The target is an SDR family NAD(P)-dependent oxidoreductase from Bacilli.

Target sequence, possibly one domain of the protein: MNLDLRGKTALVTGSTSGIGKAIAASLAKEGASVIINGRRQEKVNQTIDELKGQFPEAVLQAAPYDLGTEKGCQSLLAAFPDGDI

Starting nanobody, numbered sequentially along the chain: QVQLVETGGGLVQAGGSLRLSCAASGNISGAIILGWFRQAPGKQRELVAAIISRGVLVYADSVKGRFTISRDNTKGSVYLQMNSLKPEDTAVYYCAAQLLDSSGRLYDYWGRGTQVTVSS

Folding the sequences together gives this model.
């Protein structure tokens, strides 16, 4: 049984569009807590709002960090140091 | 540029097995996300299985226990072993990869798709 993400938090890189968004949506649908990542806070917030509209019980967190910079990567690691991602 | 090509699709009877392979024209050993998606006629494309960061495996509930995703880091290939196939697994299956380029931008690559048809 592959419900081992229930009760856990998953970080999905680049999850405001494309492949990342599709994975984030699937995880949210299946009951995982999901961290939404993108470099623009507005797009991250929009994605969270959209997914909450589709899955009202979803637990979603924001990680608006630009992975094209060392500071953004370090901020991500500092904000989410646990290994569930 | 990376191009992804799926192979291994076909017609199979319910209860049967297929193994899908995804070959890349470039190096995907550093991909952040590798996965399989599928799209049945008249439906939206949905996640089937993915390998995300640190080797965490994700499966759709509908395929858990029946499908297995794996990768060969030396060849840069990704596979989907599909067992106990059901007619509702009929779809076009797409390989997908998310890569981070040298400037730190994320890029999505999708394969062309391979048809899997499961007859009852």
């Amino acid at each position: 049984m592959n419900l081992d993400l229930r009760g856990k938090t998953a970080l999905v890189t680049g999850s405001t569009s494309g492949i990342g968004k599709a994975i984030a949506a699937s995880l949210a649908k299946e009951g995982a807590s999901v961290i939404i990542n993108g470099r623009r806070q507005e797009k991250v917030n929009q994605t969270i709002d959209e997914l909450k509209g589709q899955f009202p019980e979803a637990v979603l967190q924001a990680a608006p960090y630009d992975l094209g910079t060392e500071k953004g990567c370090q901020s991500l690691l500092a904000a989410f140091p646990d290994g569930d991602i | 540029q990376v191009q992804l090509v799926e192979t291994g699709g076909g017609l199979v009877q319910a209860g049967g097995s297929l193994r899908l392979s995804c070959a890349a024209s470039g190096n995907i050993s550093g991909a952040i996300i590798l996965g399989w998606f599928r799209q049945a006629p008249g439906k939206q494309r949905e996640l089937v299985a993915a390998i995300i960061s640190r080797g965490v495996l994700v499966y759709a509930d509908s395929v858990k226990g029946r499908f297995t995703i794996s990768r060969d880091n030396t060849k840069g290939s990704v596979y989907l072993q599909m067992n106990s196939l059901k007619p509702e697994d009929t779809a076009v299956y797409y390989c997908a990869a998310q890569l981070l380029d040298s400037s730190g931008r994320l890029y999505d690559y999708w394969g062309r798709g391979t048809q899997v048809t499961v007859s009852s």

All structures here are computed models, and every binding outcome is a prediction drawn from them rather than a measurement.

## Trial 1: Position 54

What does p.Arg54Tyr do in the binder's CDR2, where arginine rests against the target's Ile85? The modelled interaction gets stronger, and this design becomes the template, the running best on which further swaps are made. Tyr54 keeps the contact, while neighbouring Ser53 now touches target Leu11 and hydrogen-bonds to its backbone. An aromatic ring probably suits this nonpolar patch better than a charge.

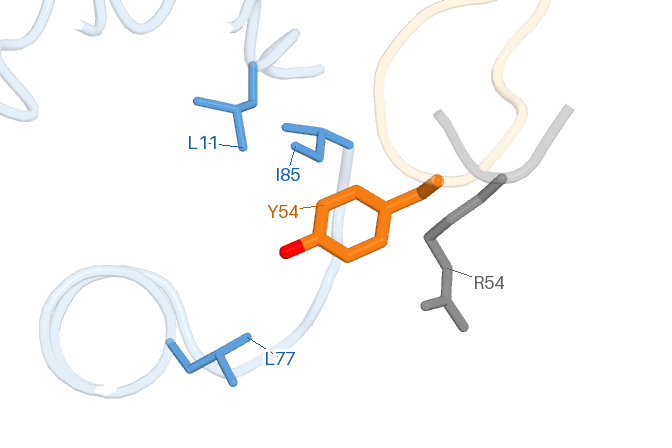
Position 54 in p.Arg54Tyr near target Leu11, Leu77 and Ile85, with the old side chain gray, the new one orange and target residues blue. Each close-up shows one of several predicted models, with close polar atoms joined by dashes; the text follows the consensus of the predictions, so the two can differ.

## Trial 2: Position 58

CDR2's Val58 touches target Leu5 and Leu27, so how does p.Val58Pro fare? It is predicted to bind worse. The nanobody shifts, and Pro58 meets target Leu5 and Glu30 but not Leu27. Contacts rearrange elsewhere, and Ser53 loses its hydrogen bond. Proline's constrained backbone may alter how CDR2 sits.

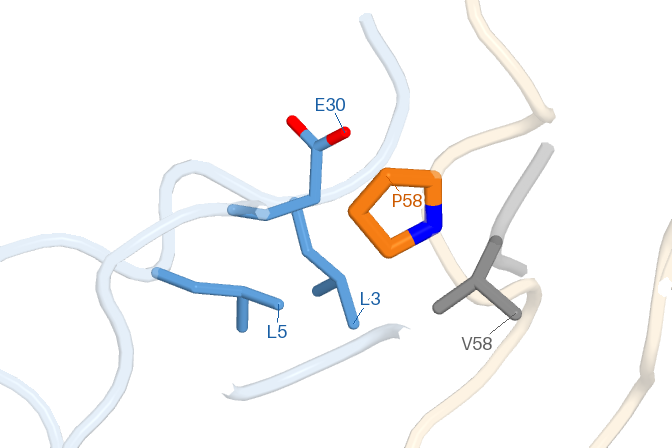
The p.Val58Pro swap near target Leu3, Leu5 and Glu30, with the old binder laid onto the new pose.

## Trial 3: Positions 32 and 52

What follows from p.Ile32Tyr/p.Ile52Leu, given that CDR1's Ile32 lies against target Thr13 and CDR2's Ile52 against target Ile23? The modelled interaction gets much stronger, and both swaps enter the template. Tyr32 spans Thr13 and target Leu67, while Leu52 stays on Ile23. Binder Gln98 adds a hydrogen bond to the backbone of target Gly14, though Ser53 leaves Leu11. The ring's longer reach may help, but neither swap is tested alone.

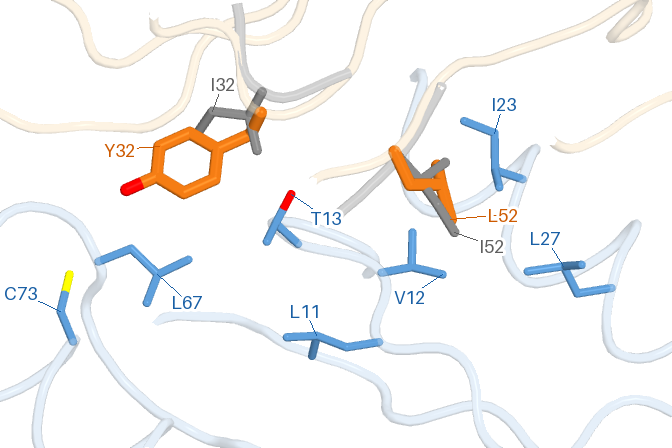
The p.Ile32Tyr/p.Ile52Leu pair among target residues including Thr13, Ile23 and Leu67.

## Trial 4: Position 33

Does p.Ile33Leu matter in CDR1, where isoleucine touches Ile19 and Ile23 on a target helix? Predicted binding is about the same, and the template keeps Ile33. Leu33 reaches only Ile23, and small gains and losses elsewhere appear to balance. Either of these similar nonpolar side chains seems acceptable.

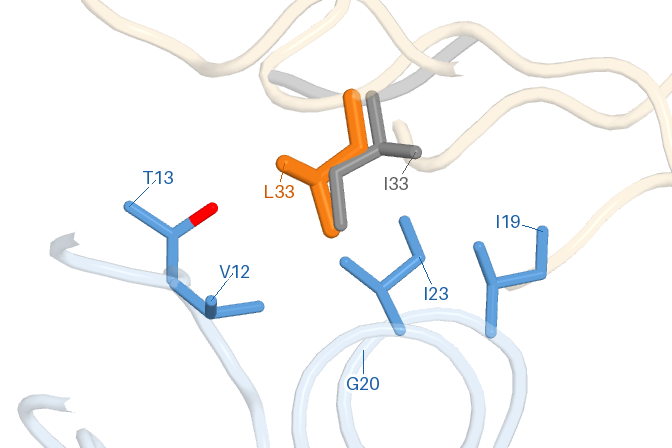
The p.Ile33Leu swap near target Thr13, Ile19 and Ile23.

## Trial 5: Position 105

CDR3's Arg105 lies against target Arg39, positive charge beside positive charge, so what does p.Arg105Trp bring? The modelled interaction gets weaker. Trp105 still touches Arg39 without the like charge, while the salt bridge from binder Lys64 to target Glu30 disappears. The bulky ring may fit poorly, but the local contacts offer no clear explanation.

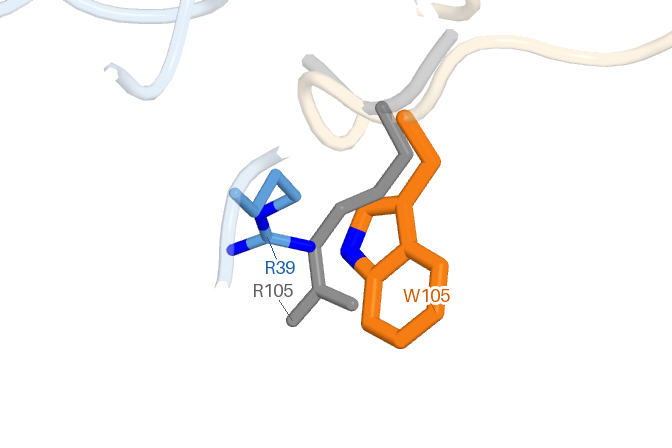
The p.Arg105Trp swap beside target Arg39.

## Trial 6: Positions 32 and 57

How does p.Tyr32Glu/p.Leu57Ile fare, when Tyr32 covers target Thr13 and Leu67 and CDR2's Leu57 has no stable contact? The pair is predicted to bind worse. Glu32 only grazes Thr13, and Ile57 picks up target Asn2. Binder Ile33 loses target Ile19, and Ala50 loses target Ile23. Trading a ring for a charge beside Leu67 is a plausible cost, although the two swaps cannot be separated.

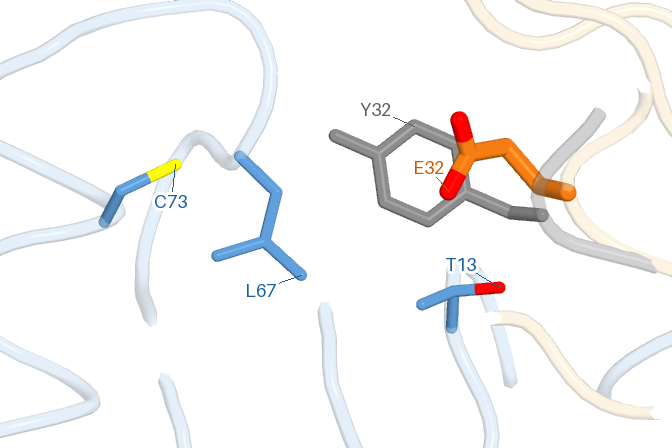
The p.Tyr32Glu swap near target Thr13, Leu67 and Cys73.

## Trial 7: Position 30

What happens with p.Gly30Asn, at a CDR1 glycine that makes no lasting contact with the target? The modelled interaction is essentially unchanged, and the swap is not kept. Asn30 also stays clear of the target. Binder Lys64 loses its salt bridge, which suggests that this bridge contributes little.

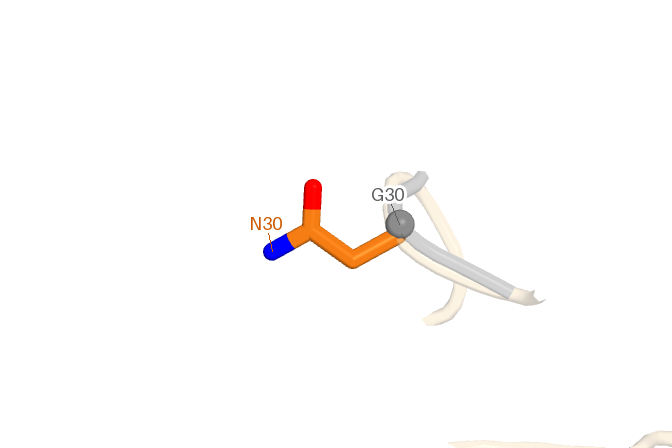
The p.Gly30Asn swap, with no target residue close enough to draw.

## Trial 8: Position 100

CDR3's Leu100 sits against Gly68 in a target loop, so what comes of p.Leu100Asn? Predicted binding gets worse. Asn100 hardly reaches Gly68, and binder Tyr32 loses target Leu67. Ile33 and Ala50 again give up their respective contacts with target Ile19 and Ile23. Leucine's nonpolar bulk probably helps seat the binder against this loop.

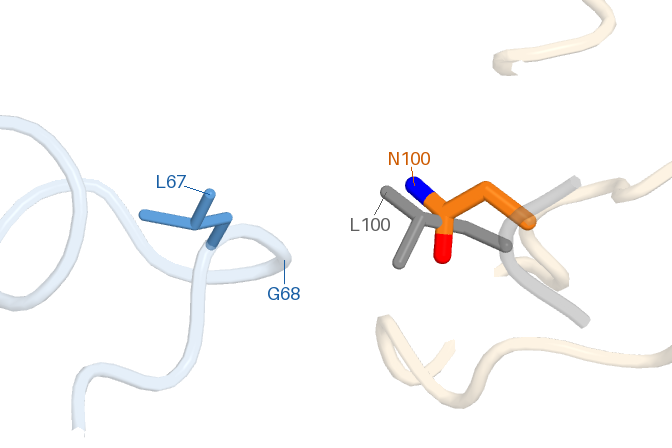
The p.Leu100Asn swap near target Leu67 and Gly68.

## Trial 9: Positions 100 and 104

What about p.Leu100Thr/p.Gly104His in CDR3, where Leu100 touches target Gly68 and Gly104 just brushes target Asp66 and Gly68? The modelled interaction gets weaker. Thr100 makes no stable contact, while His104 lies against Gly68 and hydrogen-bonds to its backbone. The same Ile33 and Ala50 contacts vanish. Losing leucine may outweigh the new bond, consistent with trial 8, though histidine could also be a cost.

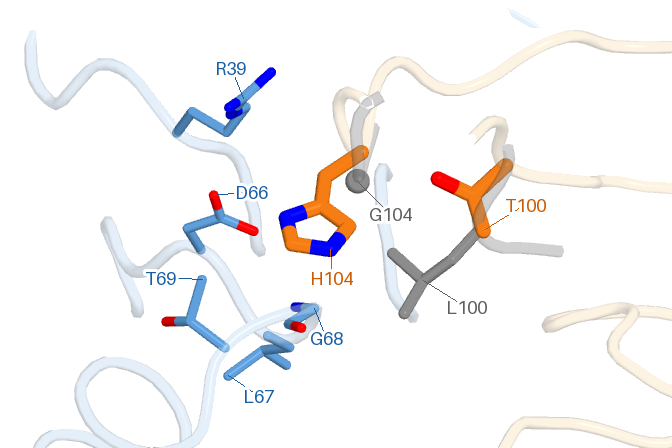
The p.Leu100Thr/p.Gly104His pair near target residues including Asp66, Leu67 and Gly68.

## Trial 10: Position 105

How does p.Arg105Leu affect the spot where the binder's arginine meets target Arg39? The design is predicted to bind about as well as the template, which keeps Arg105. Leu105 maintains the contact, while binder Leu106 leaves target Thr13. Removing the like charge brings no evident gain, so repulsion here is probably minor.

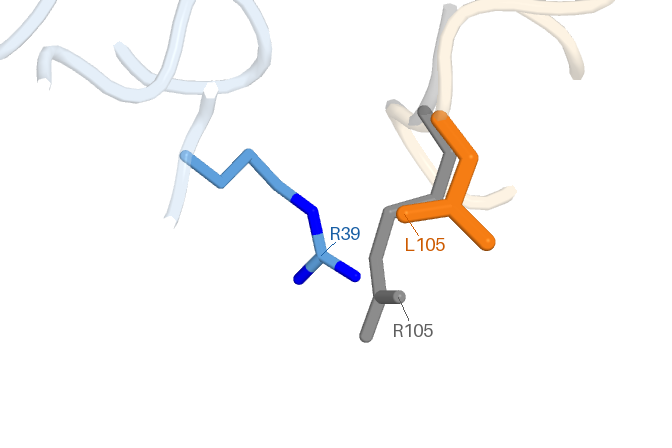
The p.Arg105Leu swap beside target Arg39.

## Trial 11: Position 58

In this template Val58 touches only target Leu27, so what does p.Val58Tyr do? The modelled interaction gets weaker. Yet Tyr58 contacts Ser26, Leu27 and Glu30 along the target helix and hydrogen-bonds to Glu30. A large ring may crowd a place where compact valine fits comfortably.

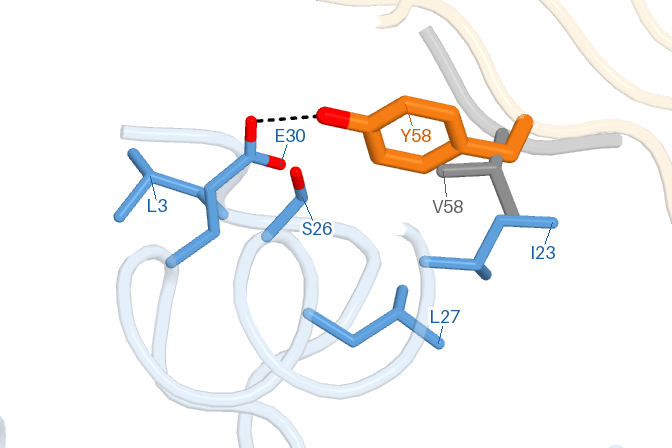
The p.Val58Tyr swap near target residues including Ser26, Leu27 and Glu30.

## Trial 12: Position 105

What is the effect of p.Arg105Glu, which reverses the binder's charge next to target Arg39? It is predicted to bind worse, even though Glu105 forms a salt bridge with Arg39. The contacts do not explain this. Perhaps the pairing fails to repay the cost of drawing charged groups out of water.

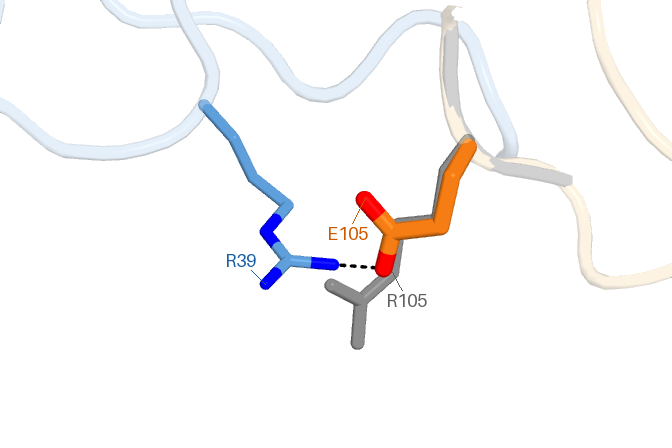
The p.Arg105Glu swap beside target Arg39.

## Trial 13: Position 108

CDR3's Asp108 touches target Ile19 and hydrogen-bonds to its backbone, so how does p.Asp108Gln compare? The modelled interaction gets much weaker. Gln108 keeps both contacts and adds target Gly18, but Ile33 and Ala50 again lose their contacts with Ile19 and Ile23. Ile19 lies near the start of a helix, where exposed backbone NH groups often favor a short, negative side chain. Longer, neutral glutamine may serve that role poorly.

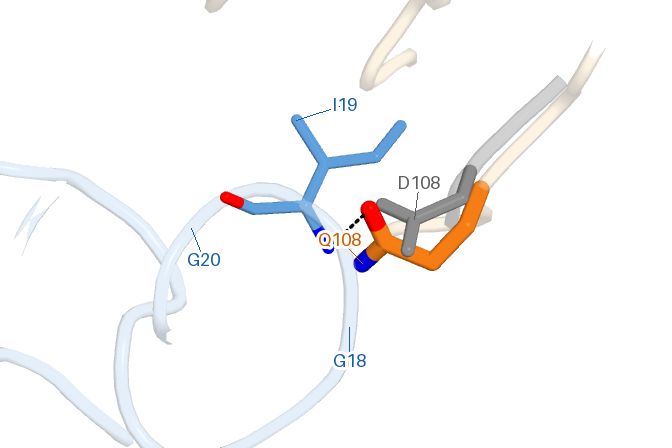
The p.Asp108Gln swap near target Gly18, Ile19 and Gly20.

## Trial 14: Position 58

What does p.Val58Phe make of valine's contact with target Leu27? Predicted binding is far worse. Phe58 touches target Ser26, Leu27 and Glu30, as tyrosine did, but cannot hydrogen-bond to Glu30. Both rings may be too bulky, with tyrosine's hydroxyl recovering part of the cost.

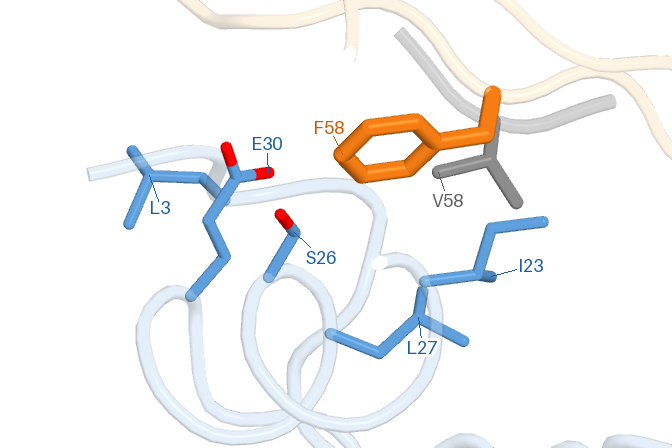
The p.Val58Phe swap near target residues including Ser26, Leu27 and Glu30.

## Trial 15: Position 98

CDR3's Gln98 hydrogen-bonds to the side chain of target Thr13 and the backbone of Thr13 and Gly14, so what follows from p.Gln98Ser? The modelled interaction gets much weaker. Ser98 makes none of those bonds and merely skims target Ile19. A new bond from binder Ser53 to Thr13 does not compensate. Serine is probably too short, and lacks the amide that both donates and accepts hydrogen bonds.

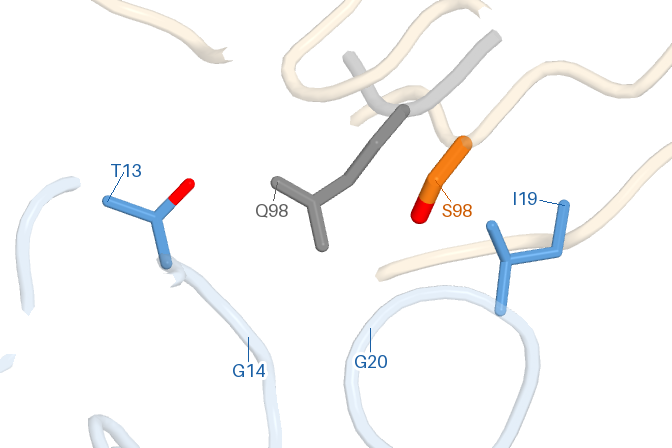
The p.Gln98Ser swap near target Thr13, Gly14, Ile19 and Gly20.

## Trial 16: Position 56

How does p.Val56Arg fare in CDR2, where valine makes only glancing contact with target Ile85? It is predicted to bind far better and becomes the template. Arg56 hydrogen-bonds to the backbone of target Lys8 and Thr9 and rests on Ala10. Binder Phe37, Leu47 and Asp108 gain contacts, while Leu52 leaves target Ile23 and Lys64 loses its salt bridge. Arginine's length probably lets it reach backbone carbonyls that valine cannot.

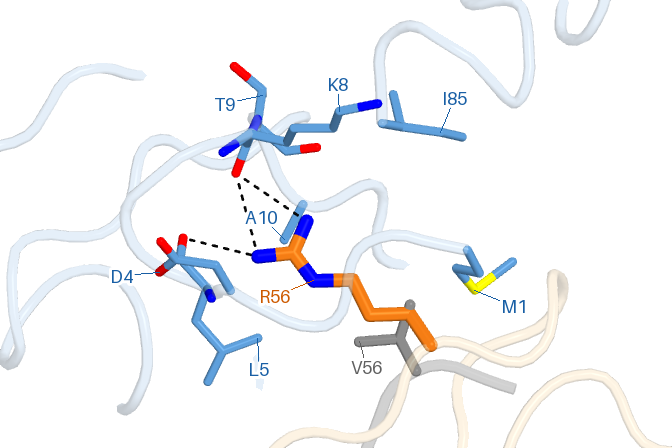
The p.Val56Arg swap near target residues including Lys8, Thr9, Ala10 and Ile85.

## What the target wants

The best design overall carries p.Ile32Tyr/p.Ile52Leu/p.Arg54Tyr/p.Val56Arg. It is predicted to bind far better than the starting nanobody, with a confidently modelled interface.

Final sequence: QVQLVETGGGLVQAGGSLRLSCAASGNISGAYILGWFRQAPGKQRELVAAILSYGRLVYADSVKGRFTISRDNTKGSVYLQMNSLKPEDTAVYYCAAQLLDSSGRLYDYWGRGTQVTVSS

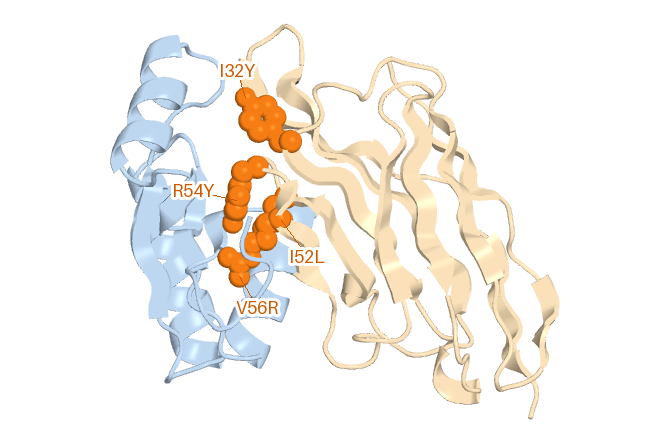
The whole final complex, with the target pale blue, the binder pale orange and side chains that differ from the start as orange spheres.

The predictions favor a largely nonpolar surface over the target helix bearing Ile19, Ala22, Ile23 and Leu27. The binder supplies it through Ile33, Ala50, Val58, Ala96 and framework residues Phe37, Leu47 and Trp110. Beside it, they favor Tyr54 against target Leu11 and Ile85, and Leu100 at the loop holding Leu67 and Gly68. Tyr32 also suits that loop in the models, though its evidence comes only from paired swaps.

The favored polar side chains all reach target backbone: long Arg56 at Lys8 and Thr9, the Gln98 amide at Thr13 and Gly14, and short, acidic Asp108 at Ile19.

The predictions argue against proline or aromatic rings at binder position 58, smaller polar residues at 98 or 100, glutamine at 108, and tryptophan or glutamate at 105. They tolerate leucine at 33 or 105 and asparagine at 30, without gain. Extra contacts or a new salt bridge are not enough by themselves, and the models favor keeping the helix covered and the backbone hydrogen bonds intact.